Reshaping a minibinder against a putative gamma-glutamyltranspeptidase

The binder covers a largely hydrophobic surface of helices and strands, with charged and polar residues around its rim. This surface belongs to a putative gamma-glutamyltranspeptidase 3-like protein from Pentapetalae, possibly a single domain of it.

Target sequence: MTPIIVLKDNQLAGVLGGSGGMYIIPAVIQVFLNHFIIGMEPLAAVQSPRVYHKLIPNVVLYENWTVLDGDHIELPEERKQFLEERGHQLEPKEGGAICQLVVQNLQNPMDKGWKNRKVPKDLIFRGMLTAVSDPRKDGRPAAI

Starting binder, 72 residues: EEDVEWKIKEGLKVYLRFYEEKEEDDKEEPGMFILDIEPDGNRYRFTNPYSSAKYSGEIYKLLQILLDLIKN

All structures here are predicted, and each binding outcome is computed from the modelled interface, not measured. At the start, binder residues 43 to 47 pair with a target strand, a neighbouring binder strand rests on a target helix, and the binder's own helix reaches toward the target's Phe82 and Arg86. Every swap is made in the binder, on the best design so far, called the incumbent.

Trial 1. If we make Phe33Gln, do we lose affinity? Prediction: yes, it falls sharply. The binder's Phe33 lies against the target's Ile25 and Ile29, and a polar amide is probably a poor partner for these oily side chains. The variant cannot be placed reliably, so its new contacts are unknown.

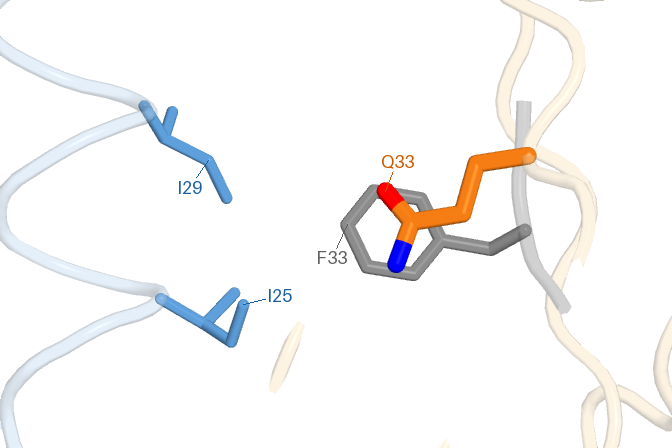
Phe33Gln, laid onto the earlier pose, by target Ile25 and Ile29, with the old side chain gray, the new one orange and target residues blue. Only one of the repeated predictions is pictured each time, with dashes for its possible hydrogen bonds; a bond that most other predictions lack is treated as absent in the text.

Trial 2. Can Arg43Trp/Phe46Trp out-bind the incumbent? Prediction: no, it falls far short. The binder's Arg43 hydrogen-bonds through its backbone to the target's Asp9, while its Phe46 nestles among target Ile4, Val28, Ile29 and Phe32. Tryptophan may crowd that pocket, but with two swaps and no dependable model, the cause stays open.

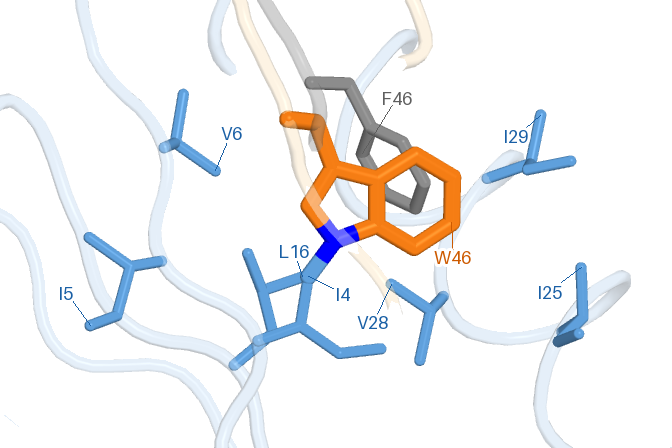
Phe46Trp among target Ile4, Val28 and Ile29.

Trial 3. Does Arg45Gln/Ile65Asn weaken or strengthen the grip? Prediction: it weakens it greatly. The binder's Arg45 pairs with the target's Leu7 through backbone atoms, which glutamine also offers. Its Ile65 sits against target His53 and His88, where the small, polar asparagine may fit badly. No trustworthy pose emerges to check this.

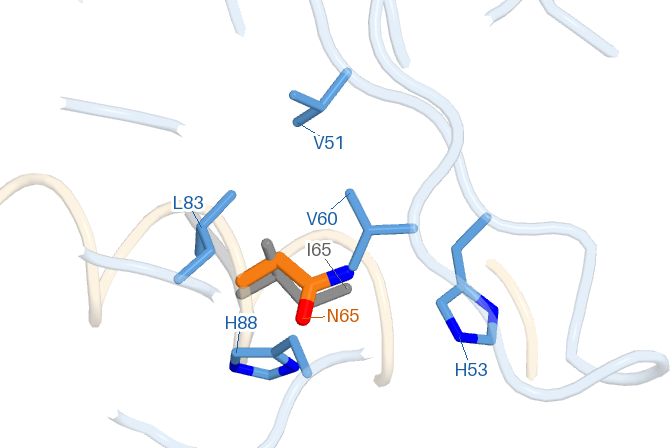
Ile65Asn near target His53 and His88.

Trial 4. Is Arg43Leu a neutral change for binding? Prediction: no, it is beneficial, and it joins the incumbent. Leucine keeps the backbone bonds to the target's Asp9, so the local contacts do not explain the gain. Elsewhere, binder Asn42, Phe46 and Asn72 newly reach target Lys8, Leu16 and Arg79, respectively, while binder Asn48 leaves target Ile4.

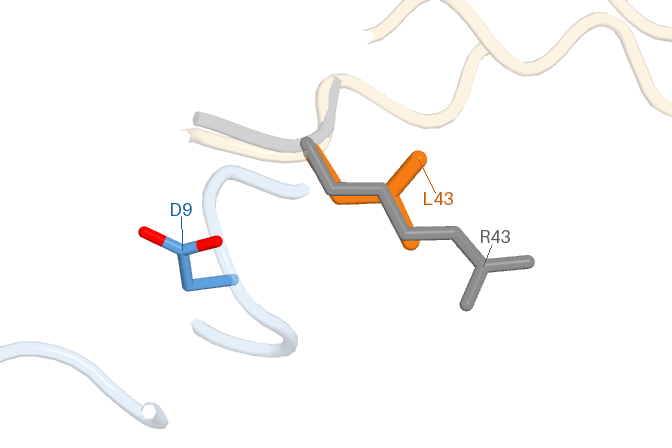
Arg43Leu beside target Asp9.

Trial 5. Is Pro39Lys/Ser52Asp expected to strengthen or weaken binding? Prediction: to strengthen it, and both swaps are carried forward. Lysine leans on the target's Ile37 as proline did, and binder position 52, in a loop, has no lasting target contact either way. Binder Asn42 gains a hydrogen bond to target Asp9 and binder Ile59 meets target Ile29, though the bond from binder Asn72 goes. Neither swap can be credited alone.

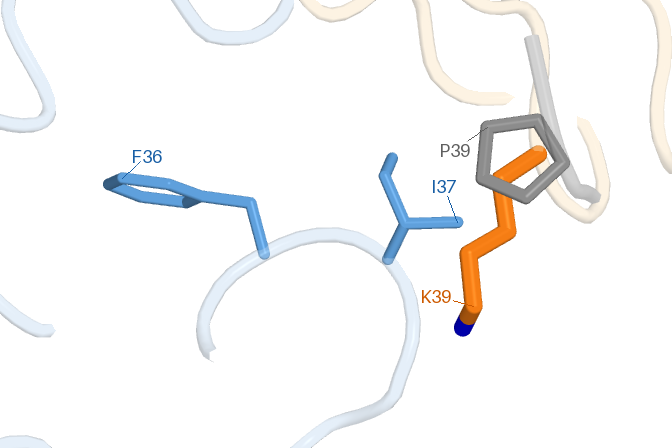
Pro39Lys by target Phe36 and Ile37.

Trial 6. Does Leu12Ala/Arg45Lys/Glu58Asp improve or spoil binding? Prediction: it spoils it badly. Alanine gives up a faint touch on the target's Ile37, lysine keeps the strand pairing, and the shorter aspartate holds target Lys54 but loses Leu55. Binder residues 42 and 43 also shed some bonds to target Asp9. These small losses may add up.

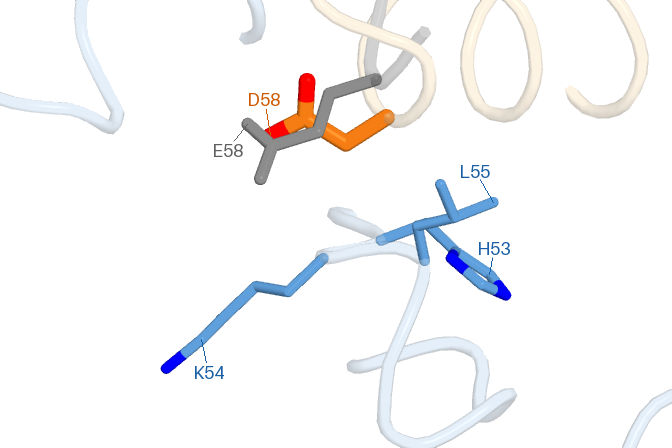
Glu58Asp near target Lys54 and Leu55.

Trial 7. If we make Phe33Val/Leu66Arg/Leu69Phe, do we lose affinity? Prediction: no, it is about the same, and the incumbent stays. Valine no longer reaches the target's Ile25 and Ile29. Arginine, however, keeps leucine's packing and adds hydrogen bonds to target Gln30 and Asn34, while the new phenylalanine rests on target Arg79, Phe82 and Leu83. Gains may offset losses here.

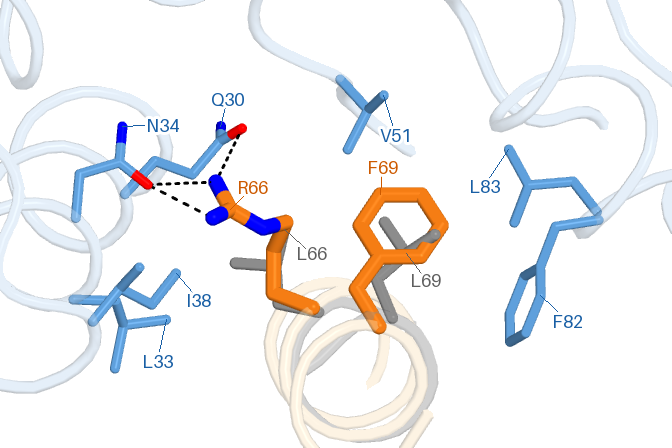
Leu66Arg and Leu69Phe with target Gln30, Asn34, Phe82 and Leu83.

Trial 8. Can Leu35Phe/Arg45Tyr/Leu63Glu out-bind the incumbent? Prediction: no, it falls far behind. The binder's Leu35 sits on target Phe32, its Arg45 pairs with target Leu7, and its Leu63 grazes target Ile29 and Leu33. Extra bulk, or a charge near this oily helix, could be responsible, but the modelled placement is too uncertain to tell.

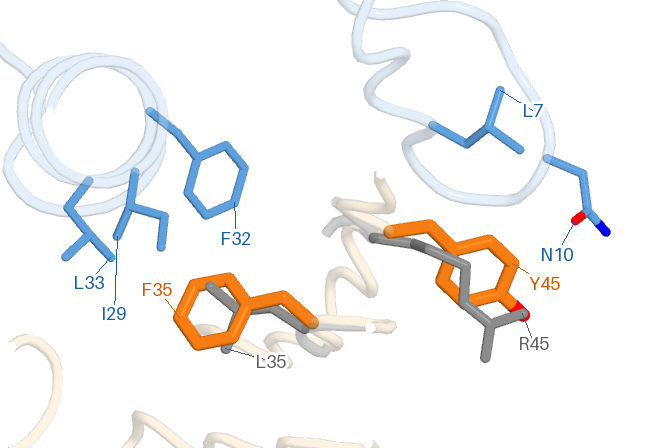
Leu35Phe and Arg45Tyr with target Leu7 and Phe32.

Trial 9. Does Glu58Lys weaken or strengthen the grip? Prediction: neither, so it is not adopted here. Both side chains lie along the target's Lys54 and Leu55. Since reversing the charge matters so little, the carbon stretch they share is probably what counts.

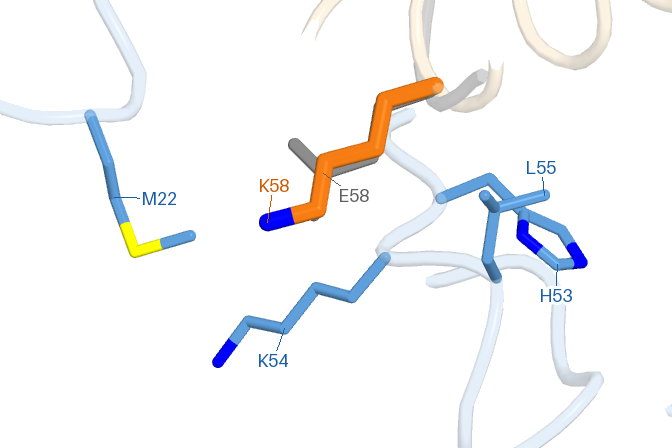
Glu58Lys beside target Lys54 and Leu55.

Trial 10. Is Ile37Gly/Ile59Val/Leu66Ile neutral for binding? Prediction: yes, roughly, and the incumbent remains. Glycine all but abandons the target's Phe32 and Ile37, valine keeps target Ile29 but loses Ile25, and the new isoleucine trades target Leu33 for Val51. Binder Leu35 and Leu62 both gain contact with target Ile29, which may compensate.

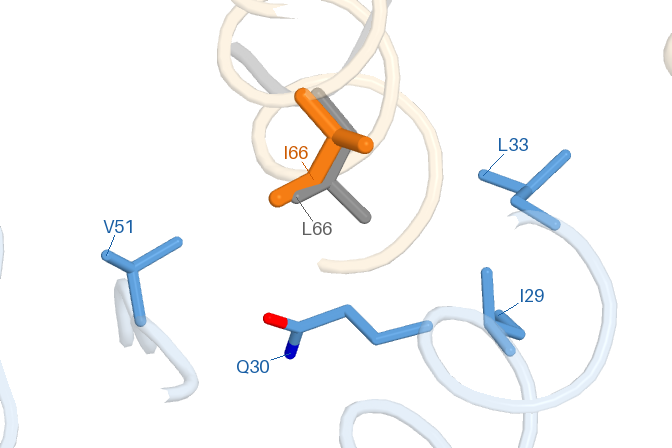
Leu66Ile among target Gln30, Leu33 and Val51.

Trial 11. Is Phe46Val/Leu66Glu expected to strengthen or weaken binding? Prediction: to weaken it. The binder's Phe46 spans target Ile4, Leu16, Val28, Ile29 and Phe32, whereas valine reaches only Phe32. Glutamate still lies against target Gln30 and Leu33. The emptied pocket is the likelier cause, though the new charge may contribute.

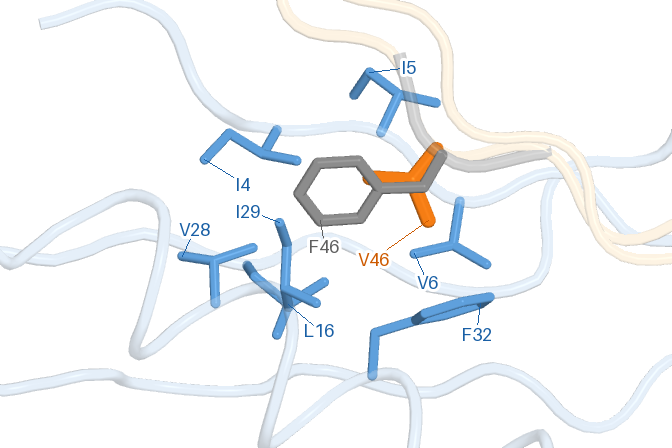
Phe46Val amid target Ile4, Leu16, Val28, Ile29 and Phe32.

Trial 12. Does Leu12Val/Ile59Met/Asp68Ile improve or spoil binding? Prediction: it spoils it. Isoleucine still touches the target's Phe82 and Arg86, but cannot form aspartate's salt bridge with that arginine. This is a plausible cost, although valine also drops a marginal contact with target Ile37 and methionine loses target Ile25.

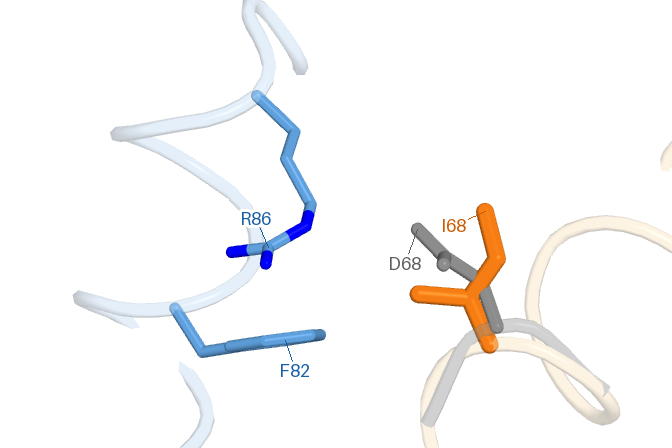
Asp68Ile by target Phe82 and Arg86.

Trial 13. If we make Arg45Gln, do we lose affinity? Prediction: no, it holds about level, and the incumbent is unchanged. The backbone pairing with the target's Leu7 survives. This points toward Ile65Asn as the trouble in trial 3, although that trial used an earlier design.

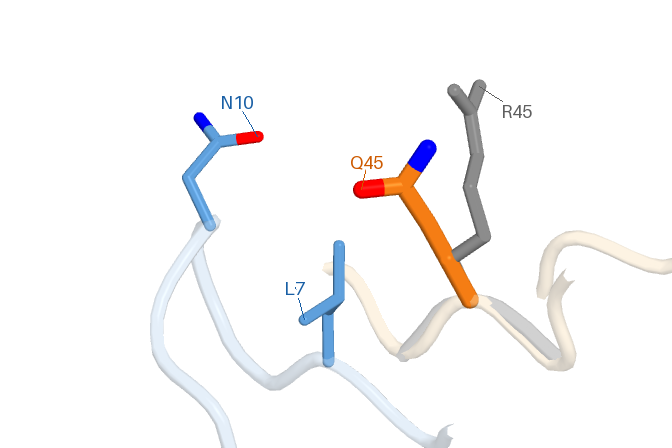
Arg45Gln near target Leu7 and Asn10.

Trial 14. Can Phe33Tyr/Phe46Trp/Glu58Asp out-bind the incumbent? Prediction: no, it falls short. Tyrosine loses the target's Ile25 and Ile29, tryptophan occupies the pocket but misses target Leu16, and aspartate this time keeps target Lys54 and Leu55. The result fits a dislike of polar groups at binder position 33, without isolating it.

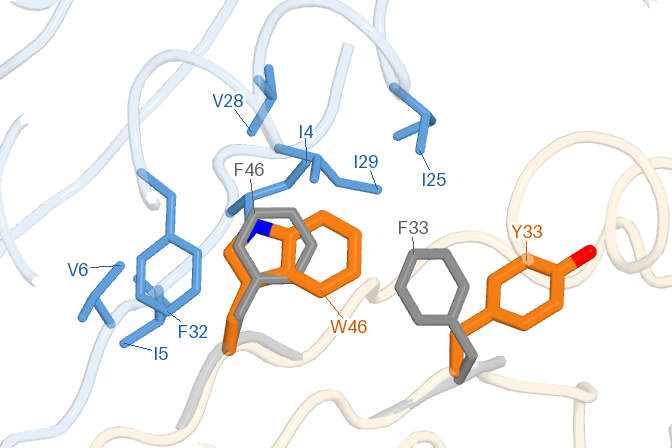
Phe33Tyr and Phe46Trp with target Ile4, Ile25, Ile29 and Phe32.

Trial 15. Does Leu43Met/Leu62Glu weaken or strengthen the grip? Prediction: neither, and the incumbent stands. Methionine preserves the backbone bonds to the target's Asp9. The binder's Leu62 sits on target Pro26 and Val51; glutamate trades Val51 for Tyr52 and hydrogen-bonds to target Gln30 and the His53 backbone. Binder Glu58 also gains a salt bridge with target Lys54. These polar links may pay for placing a charge in the interface.

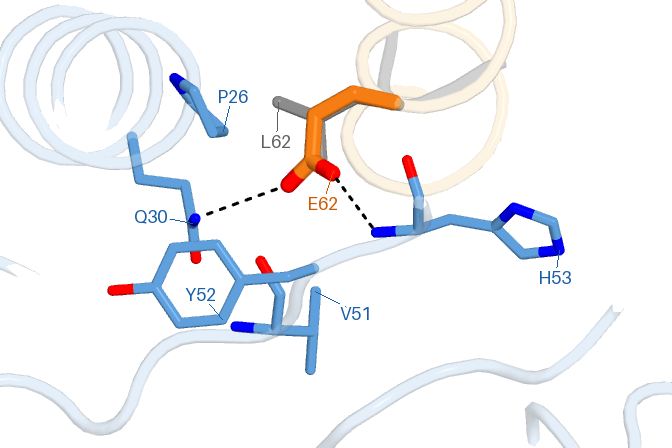
Leu62Glu among target Pro26, Gln30, Tyr52 and His53.

Trial 16. Is Leu62Lys neutral for binding? Prediction: no, it is strongly detrimental. Lysine touches the target's Pro26 and His53, but loses Val51 and makes none of glutamate's hydrogen bonds. The salt bridge from binder Asp68 to target Arg86 also disappears. An unpartnered charge here probably unsettles the helix's fit.

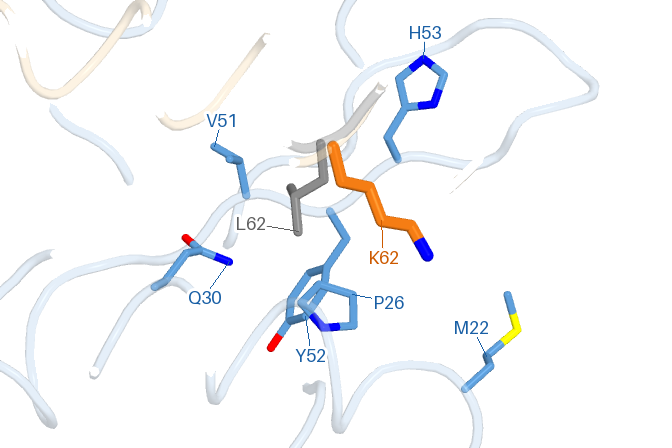
Leu62Lys among target Pro26, Val51 and His53.

Trial 17. Is Glu2Asn/Ile37Val/Glu58Lys expected to strengthen or weaken binding? Prediction: to strengthen it, and all three swaps enter the incumbent. Binder position 2 makes no stable target contact, valine retains target Phe32 and Ile37, and lysine retains target Lys54 and Leu55. The contacts leave the gain unexplained. Glu58Lys alone was neutral, so the other swaps or the combination presumably matter.

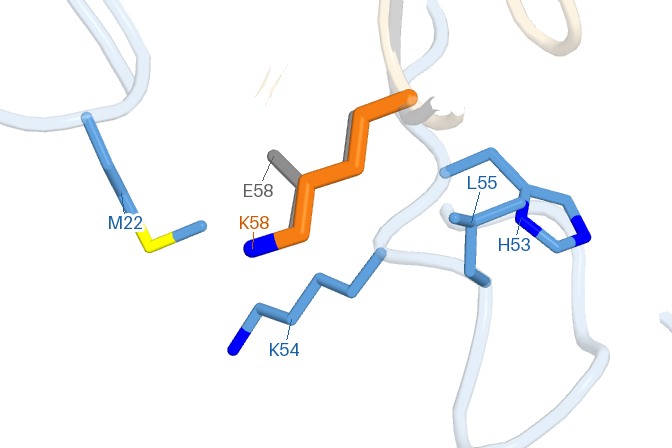
Glu58Lys with target His53, Lys54 and Leu55.

Trial 18. Does Thr47Met/Leu63Tyr improve or spoil binding? Prediction: it spoils it severely. Methionine turns threonine's light touch into a backbone bond with the target's Ile5 and packing on Leu7, while tyrosine loses leucine's slight contact with target Ile29 and Leu33. Binder Lys58, Leu62 and Ile65 lose target Lys54, Val51 and His88, respectively, suggesting that a shifted helix outweighs the strand's gains.

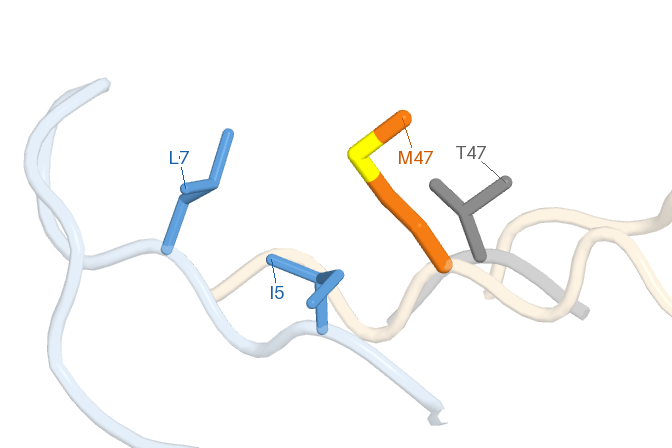
Thr47Met beside target Ile5 and Leu7.

Trial 19. If we make Leu35Ala/Leu66Phe, do we lose affinity? Prediction: yes, it drops steeply. Alanine cannot reach the target's Phe32, and phenylalanine keeps target Leu33 but exchanges Gln30 for Ile38. Binder Phe46 also loses target Leu16, and binder Leu62 loses target Val51. A gap at one site and extra bulk at the other could both disturb the packing.

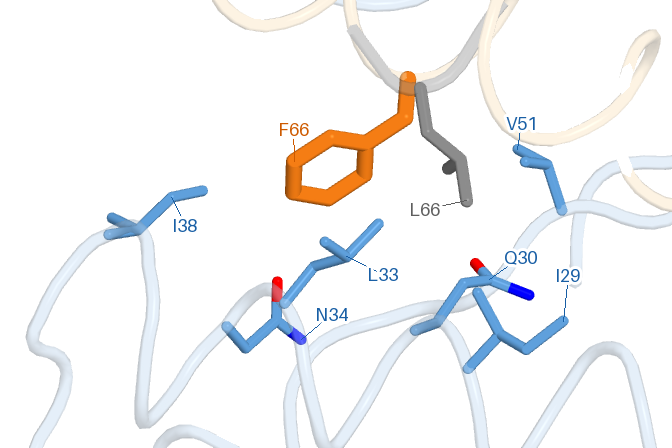
Leu66Phe among target Gln30, Leu33 and Ile38.

The best design overall comes from trial 17 and carries Glu2Asn/Ile37Val/Pro39Lys/Arg43Leu/Ser52Asp/Glu58Lys. It is predicted to bind far better than the start, with a confidently modelled interface.

Final binder: ENDVEWKIKEGLKVYLRFYEEKEEDDKEEPGMFILDVEKDGNLYRFTNPYSDAKYSGKIYKLLQILLDLIKN

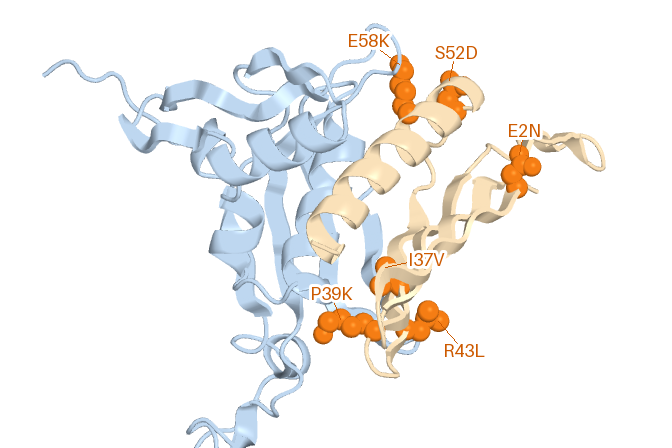
The final complex, with the target pale blue, the binder pale orange and side chains changed from the start as orange spheres.

The predictions favor a binder that pairs its backbone with the target's Leu7 and Asp9, with leucine or methionine at binder position 43 and room for arginine or glutamine at 45. Beside this strand they favor hydrophobic packing: Phe33 on target Ile25 and Ile29, Leu35 on target Phe32, and Phe46 in the pocket that includes target Ile4 and Val28. Polar glutamine at 33 fares very poorly, and every variant that resizes 35 or 46 loses ground, though always alongside other swaps.

Along the binder's helix, the predictions favor a long side chain of either charge at 58, leucine or a hydrogen-bonded glutamate at 62, Ile65 against the target's histidines, and Asp68 facing target Arg86. Position 66 appears to accept leucine, isoleucine or arginine near target Gln30. They argue against lysine at 62 and, less certainly, against asparagine at 65, phenylalanine at 66 and replacing Leu63 with a polar or bulky residue.